# Editing a minibinder against a bacterial DUF3368 domain-containing protein

The binder covered a largely helical surface of its target, a bacterial DUF3368 domain-containing protein, where exposed hydrophobic side chains lay among polar and charged ones. All structures and binding effects described here were computed, not measured.

Target sequence: MHDRTPYIIFDNCVLSNFSTADSLDIVKKFYAGSAHVTSFVVAENIKGILKGHDGLLKVRDAIKAGWIKEIPLDTTEEKTLFETLSISLGFGEASSIAIAKTRGFVFACDDKIARKEAAFLGVKLTGTVGILIKAIKKEIIDSKEADSILNRMIANGFYSPVNSLSQFLSPR

Starting binder, 66 residues: MDVFQYKSYDKEKKKDLTIIILIKKKGNKKFVKAMAYQLDDISGEPSKSILKNIEKLVKKALKKVE

Predicted starting complex, target first:
Amino acid sequence: MHDRTPYIIFDNCVLSNFSTADSLDIVKKFYAGSAHVTSFVVAENIKGILKGHDGLLKVRDAIKAGWIKEIPLDTTEEKTLFETLSISLGFGEASSIAIAKTRGFVFACDDKIARKEAAFLGVKLTGTVGILIKAIKKEIIDSKEADSILNRMIANGFYSPVNSLSQFLSPR
Amino acid sequence: MDVFQYKSYDKEKKKDLTIIILIKKKGNKKFVKAMAYQLDDISGEPSKSILKNIEKLVKKALKKVE
Repeated sequence: MHDRTPYIIFDNCVLSNFSTADSLDIVKKFYAGSAHVTSFVVAENIKGILKGHDGLLKVRDAIKAGWIKEIPLDTTEEKTLFETLSISLGFGEASSIAIAKTRGFVFACDDKIARKEAAFLGVKLTGTVGILIKAIKKEIIDSKEADSILNRMIANGFYSPVNSLSQFLSPR
Repeated sequence: MDVFQYKSYDKEKKKDLTIIILIKKKGNKKFVKAMAYQLDDISGEPSKSILKNIEKLVKKALKKVE
């Protein structure tokens, strides 16, 4: 049986954290070919760039290059779930959860409310901190480099649940 | 709520524009929101020809909603 990398769909904020901290290459190393965003997330990215958030340009470049794939809502089930979720969530979050639920994707999101909705639906979750922990465990970066990246994210406005990643050190 | 996604060619920019149209029906009234973006040119406002094409796509989407 061949190993299968799970597909993953990203909220704009997770990609923004990595982009503004000049660390989007970590996401590329793990998720090129399996990384997705909805068209609503693309629209959010472009809107942020037009408002002068130049740190988002690398996310746009990743989508143009195709290693992050843009996908639309497709089925009636996805559109119905999107409508329900959009009562309480932004369109990027609602569309991402709808696809993650129906297609079995992991959802990368940091927002507490969106994560709760996704978890209630049985959607597997990761987020900014979870990806950094994976990078330490896979020895892509050490904990010192991971803390530096996290501190840059926090300086750029990321509300992090932790101040340091050193507690997640483990021998490979 | 019904969601329609289109690609439309922007002749002035010689690139495709992605257009998302949302239609929500309440009683006898339909409420429409349209959004558009380009990956290749983030420099400014849509051309007048693109706005006309968005209007045509909204009318097309409205005919598909009861």

Binder strand residues I20, L22 and M35 gathered around target F40, with the latter two also reaching F91. Binder Y37 lay against target V42, A43 and I46 and hydrogen-bonded to E70. In the following loop, binder L39 and D40 met target K64, while binder I42 covered target I46, I49 and L50. Each candidate was made from, and compared with, the incumbent, the best design up to that point.

## The third strand and its adjoining loop

The first candidate carried Q to S at position 38, and predicted binding rose. This binder loop residue only grazed target I46 in either form, but its neighbor Y37 gained packing against target S39, so the smaller side chain may have helped the tyrosine settle. S38 was carried forward.

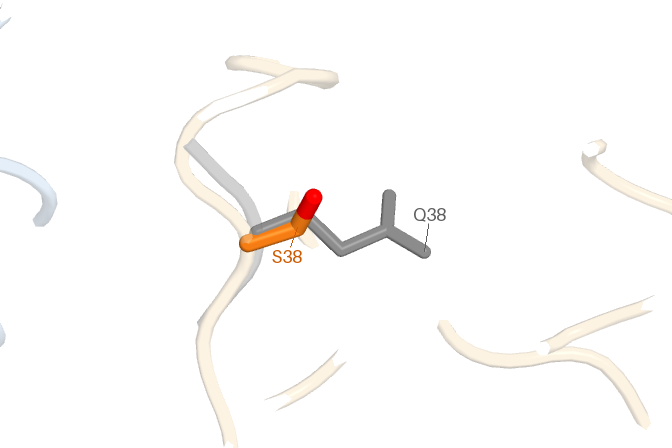
Q to S at position 38, with the old side chain gray and the new orange; target residues, blue in close-ups, were too distant to draw here. In every panel, a dashed line is a polar contact in that particular model; the text goes by what most predictions agree on, which may be fewer bonds.

Compared with the incumbent, the binder carrying K to W at position 33 and Y to N at position 37 showed a loss of predicted affinity. No reliable bound arrangement emerged. On the third strand, K33 had only brushed target F91, whereas Y37 had packed broadly and hydrogen-bonded to target S39 and E70. Losing the ring was a plausible cause, although this candidate did not separate the edits.

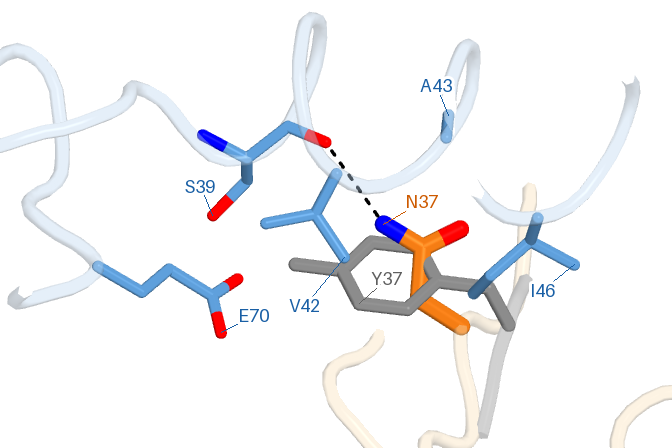
Y to N at position 37, with target S39, V42, A43, I46 and E70.

L to K at position 39 rendered the binder far less potent at binding in the model, and its placement became uncertain. The leucine had rested against target R60, I63 and K64, with a backbone hydrogen bond to R60. Lysine probably brought an unfavorable positive charge to this basic patch while giving up hydrophobic packing.

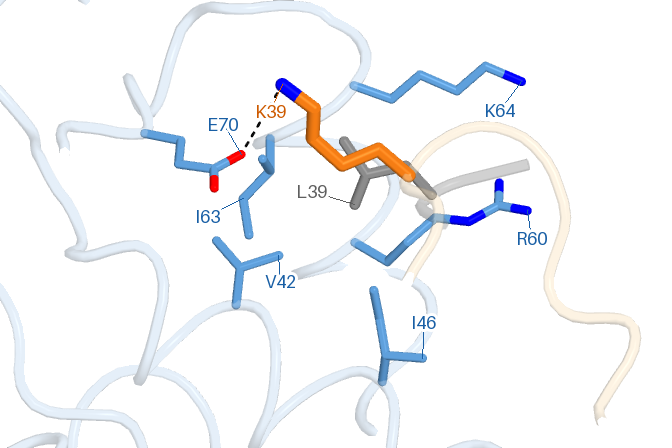
L to K at position 39, with target residues including R60, I63 and K64.

## Around target F40 and K64

The binder was modified through I to Y at position 20 and G to W at position 44, and its computed affinity fell. Y20 kept contact with target F40, but neither it nor binder Y37 still packed against target S39. Loop residue W44 found no lasting partner where glycine had skimmed target L50. Either bulky replacement could have disturbed the fit.

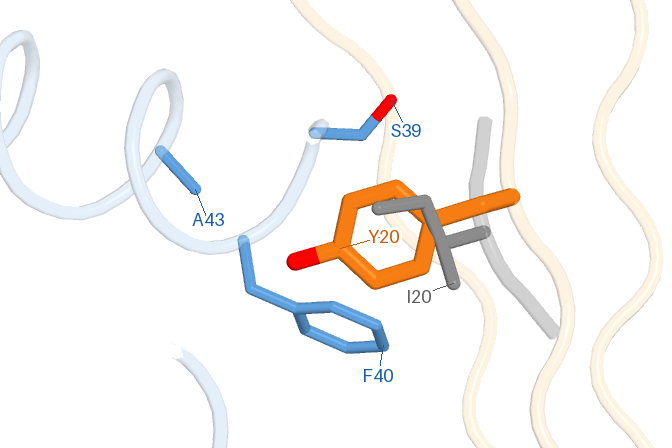
I to Y at position 20, with target S39, F40 and A43.

Introducing D to N at position 40 gave essentially no shift in predicted binding. The loop's salt bridge to target K64 dwindled to a glancing contact, suggesting that the charge pair contributed little, as is common where water competes for charged groups. The incumbent kept D40.

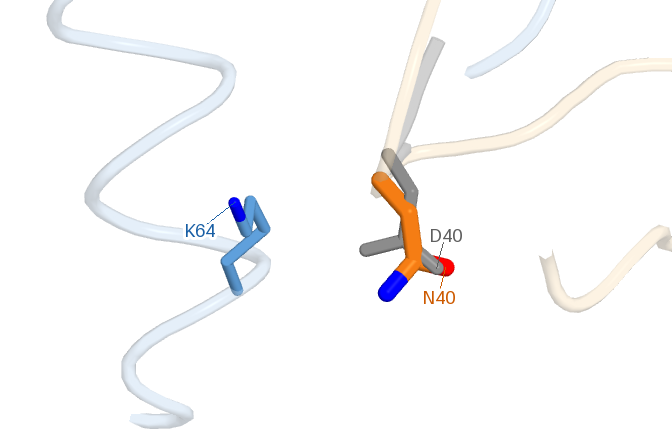
D to N at position 40, with target K64.

With I to L at position 20 and L to F at position 22, modelled binding was down against the incumbent. These second-strand residues had covered target S39, F40 and F91, and the candidate could not be placed with confidence. Both replacements were hydrophobic, so shape appeared to matter as well as nonpolar character.

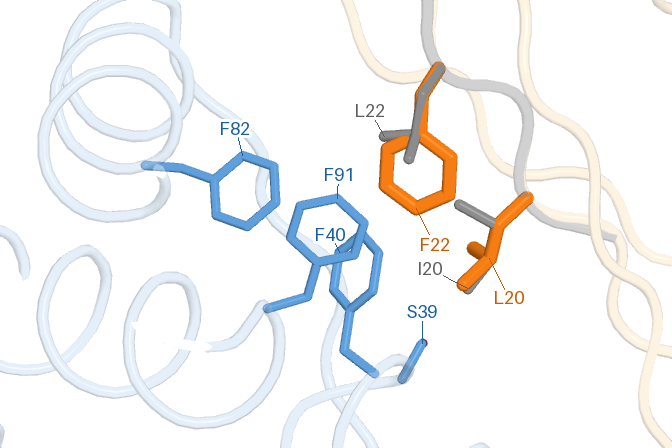
I to L at position 20 and L to F at position 22, overlaid on the earlier design's pose, with target S39, F40, F82 and F91.

The next candidate combined M to I at position 35 with K to E at position 60, and binding rose, per the model. Isoleucine lay against target F40 as methionine had, and binder K33 gained packing against target F91. Binder helix position 60 had no persistent target contact in either form. A branched residue suited to strands or a lower positive charge might have helped, and both edits were kept.

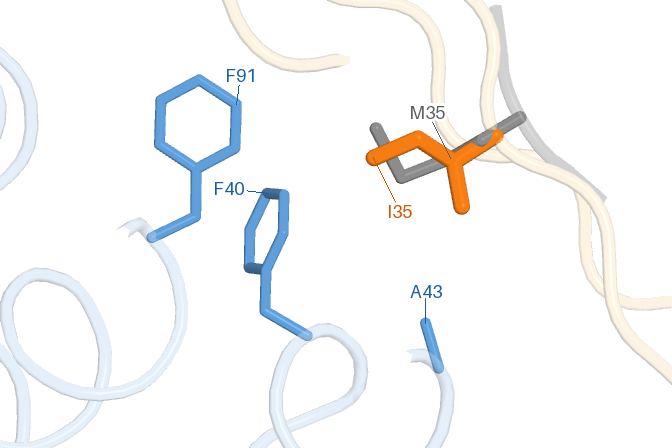
M to I at position 35, with target F40, A43 and F91.

## Target E70 and the basic patch

Relative to this incumbent, the binder with only Y to N at position 37 lost predicted affinity. Asparagine still touched target V42, A43 and I46 and hydrogen-bonded to the S39 backbone, but the bond to E70 disappeared. Binder K33 also left target F91, while binder Q5 gained packing on target P72. The short amide apparently could not replace tyrosine's broad ring and reach.

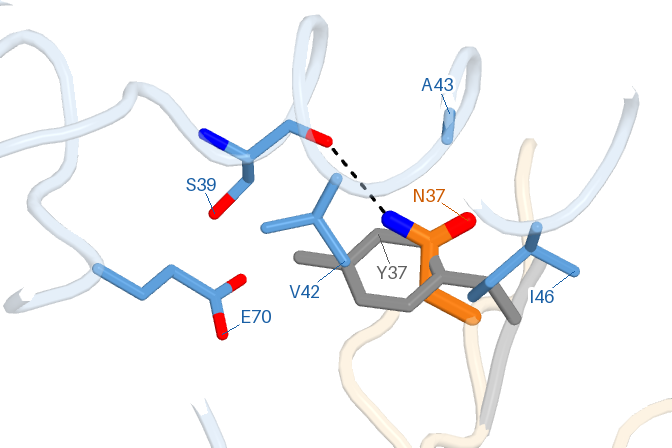
Y to N at position 37, beside target S39, V42, A43, I46 and E70.

L to S at position 39 together with D to E at position 40 left a binder expected to bind far more weakly. No dependable complex was obtained to compare with the earlier contacts at target R60, I63 and K64. Because glutamate preserved the charge, loss of the hydrophobic leucine seemed the likelier cause.

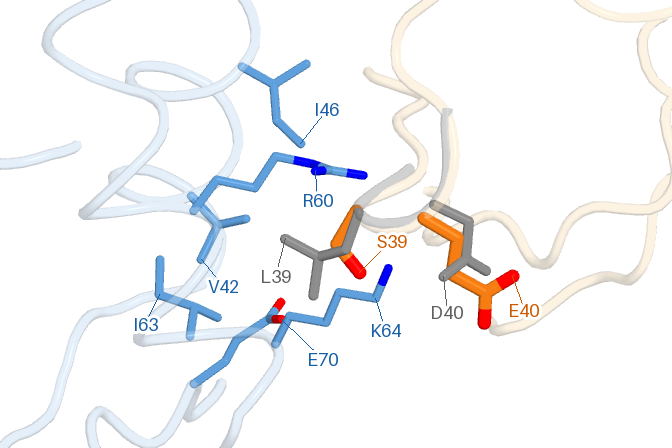
L to S at position 39 and D to E at position 40, with target residues including R60, I63 and K64.

## Beyond the interface rim

Three edits modified the binder, K to L at position 13, A to V at position 34 and P to I at position 46, and its predicted affinity rose. None of these loop or strand positions steadily touched the target before or after, although binder I42 regained packing against target I46. The benefit was presumably indirect and could not be assigned to one edit. All three were carried forward.

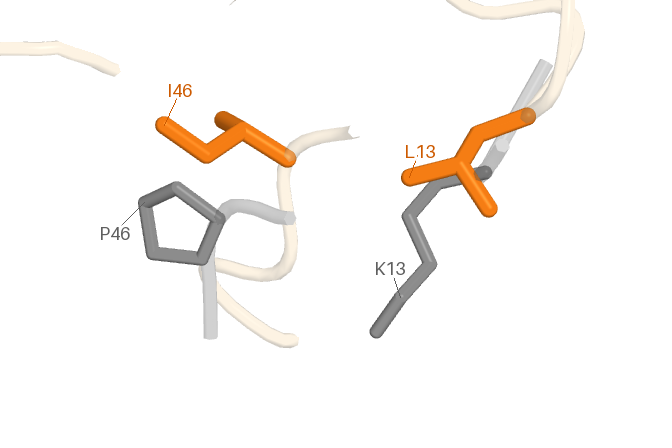
K to L at position 13 and P to I at position 46, with no target residue near enough to draw.

Introducing S to K at position 49 and K to E at position 52 produced no clear shift in computed binding. Both binder helix positions remained without a stable target partner, and neither edit was kept.

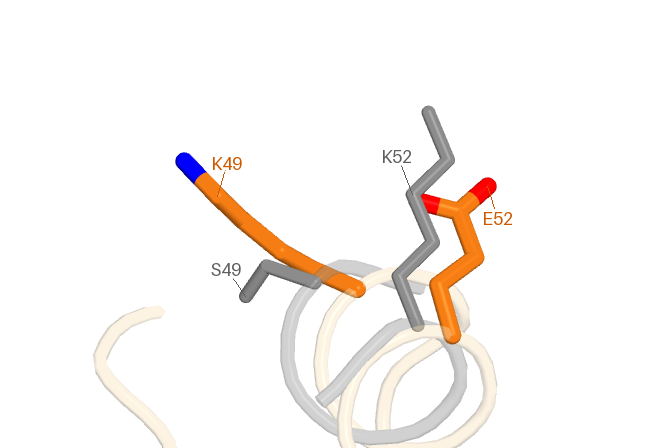
S to K at position 49 and K to E at position 52, with no target residue in drawing range.

## Around target S39

With Q to V at position 5 and I to L at position 20, predicted binding was down. On the first strand, valine retained packing against target P72 but could not make glutamine's hydrogen bond to target S39. L20 met the same target residues as isoleucine. The missing bond offered one explanation, though altered shape at position 20 remained possible.

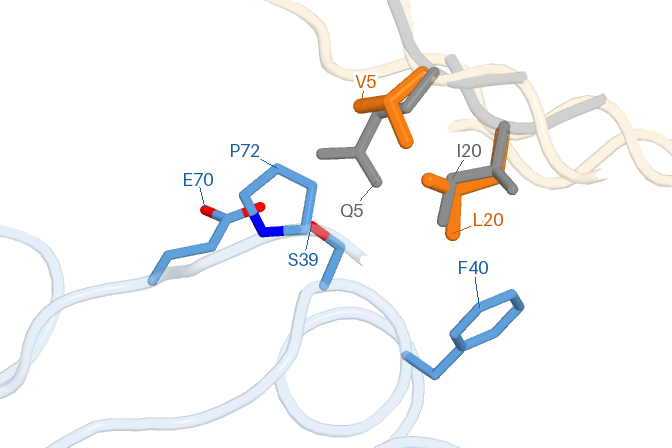
Q to V at position 5 and I to L at position 20, with target S39, F40, E70 and P72.

I to Q at position 20 was tried with D to P at position 40, and modelled binding dropped sharply. The bound position was unresolved. Glutamine put a polar group where isoleucine had covered target F40, while proline removed the charge that paired with target K64 and may have distorted the loop.

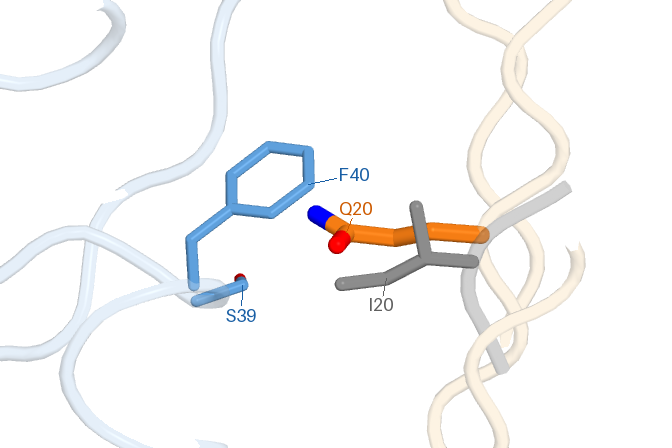
I to Q at position 20, with target S39 and F40.

Against the incumbent, the binder carrying Q to E at position 5 and D to T at position 16 showed about the same predicted affinity. E5 kept the hydrogen bond to target S39, which perhaps made the like charge of nearby target E70 tolerable. Position 16 stayed off the interface. Binder Y37 lost its bond to the target S39 backbone and binder I42 left target L50, at no evident net cost. The incumbent stood.

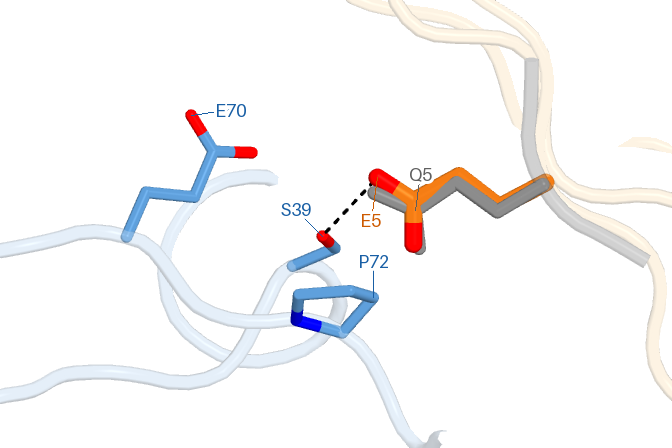
Q to E at position 5, with target S39, E70 and P72.

## Along the target helix bearing I46

Y to F at position 37 and L to I at position 39 left the binder about equally potent in predicted binding. F37 still covered target S39, V42 and A43, but lacked tyrosine's hydrogen bonds and its I46 contact. I39 kept target R60 and I63, exchanged V42 for K64 and made a backbone hydrogen bond to R60, while binder I42 lost target L50. Hydrophobic bulk may have sufficed, or the edits may have offset each other. Neither was retained.

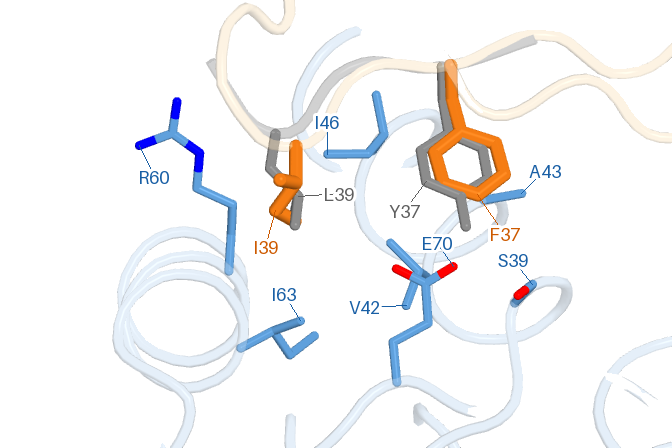
Y to F at position 37 and L to I at position 39, with target residues including S39, V42, R60, I63 and E70.

Through A to Y at position 36 and I to V at position 42, the binder's computed affinity rose. Strand position 36 made no sustained target contact as either residue. The shorter binder V42 kept target I46 and I49 but no longer reached L50, and binder Y37 lost its bond to the target S39 backbone. These contacts did not explain the gain. Both edits were kept.

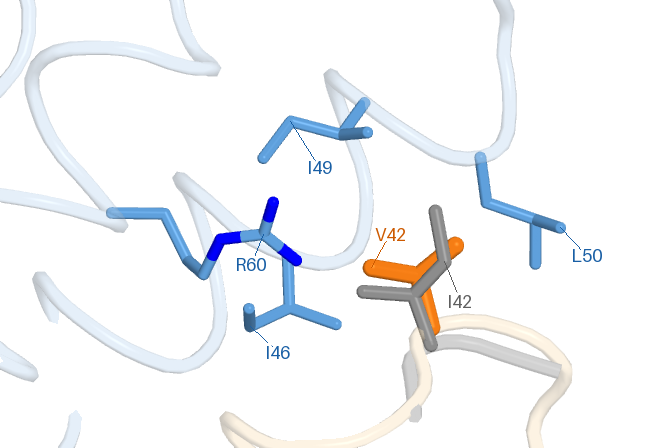
I to V at position 42, with target I46, I49, L50 and R60.

## The whole interface

That candidate was the best overall, with a confidently modelled interface and far better predicted binding than the start. Its retained edits gave it L13, V34, I35, Y36, S38, V42, I46 and E60.

Final binder: MDVFQYKSYDKELKKDLTIIILIKKKGNKKFVKVIYYSLDDVSGEISKSILKNIEKLVKEALKKVE

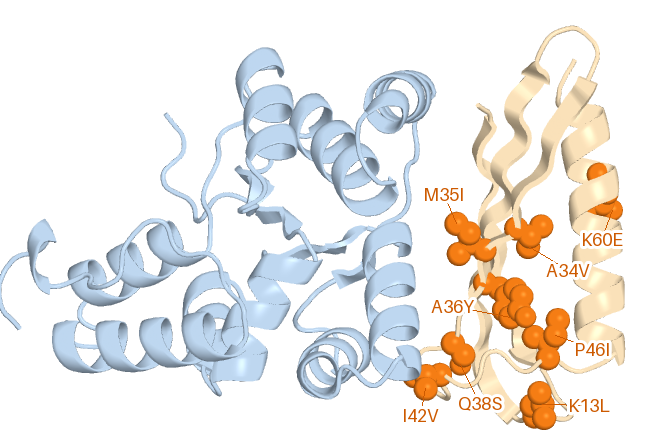
The final complex, with the target pale blue, the binder pale orange and side chains that differ from the start as orange spheres.

The predictions favored aliphatic side chains over target F40 and F91, supplied by binder I20, L22 and I35. Every candidate that replaced I20 fared worse, although each carried a second edit. They also favored an aromatic ring at binder position 37, leucine or possibly isoleucine at 39, a hydrogen-bond partner for target S39 at 5, and a compact hydrophobic residue at 42. Binder M1 and V3 made backbone hydrogen bonds to target E83 and K79 but were never varied.

The salt bridge from binder D40 appeared dispensable, and the gains came with conservative or peripheral edits that left the central contacts largely intact. The predictions argued against a short polar residue at position 37 and, most strongly, against charged or polar residues at 39 and the pairing of glutamine at 20 with proline at 40.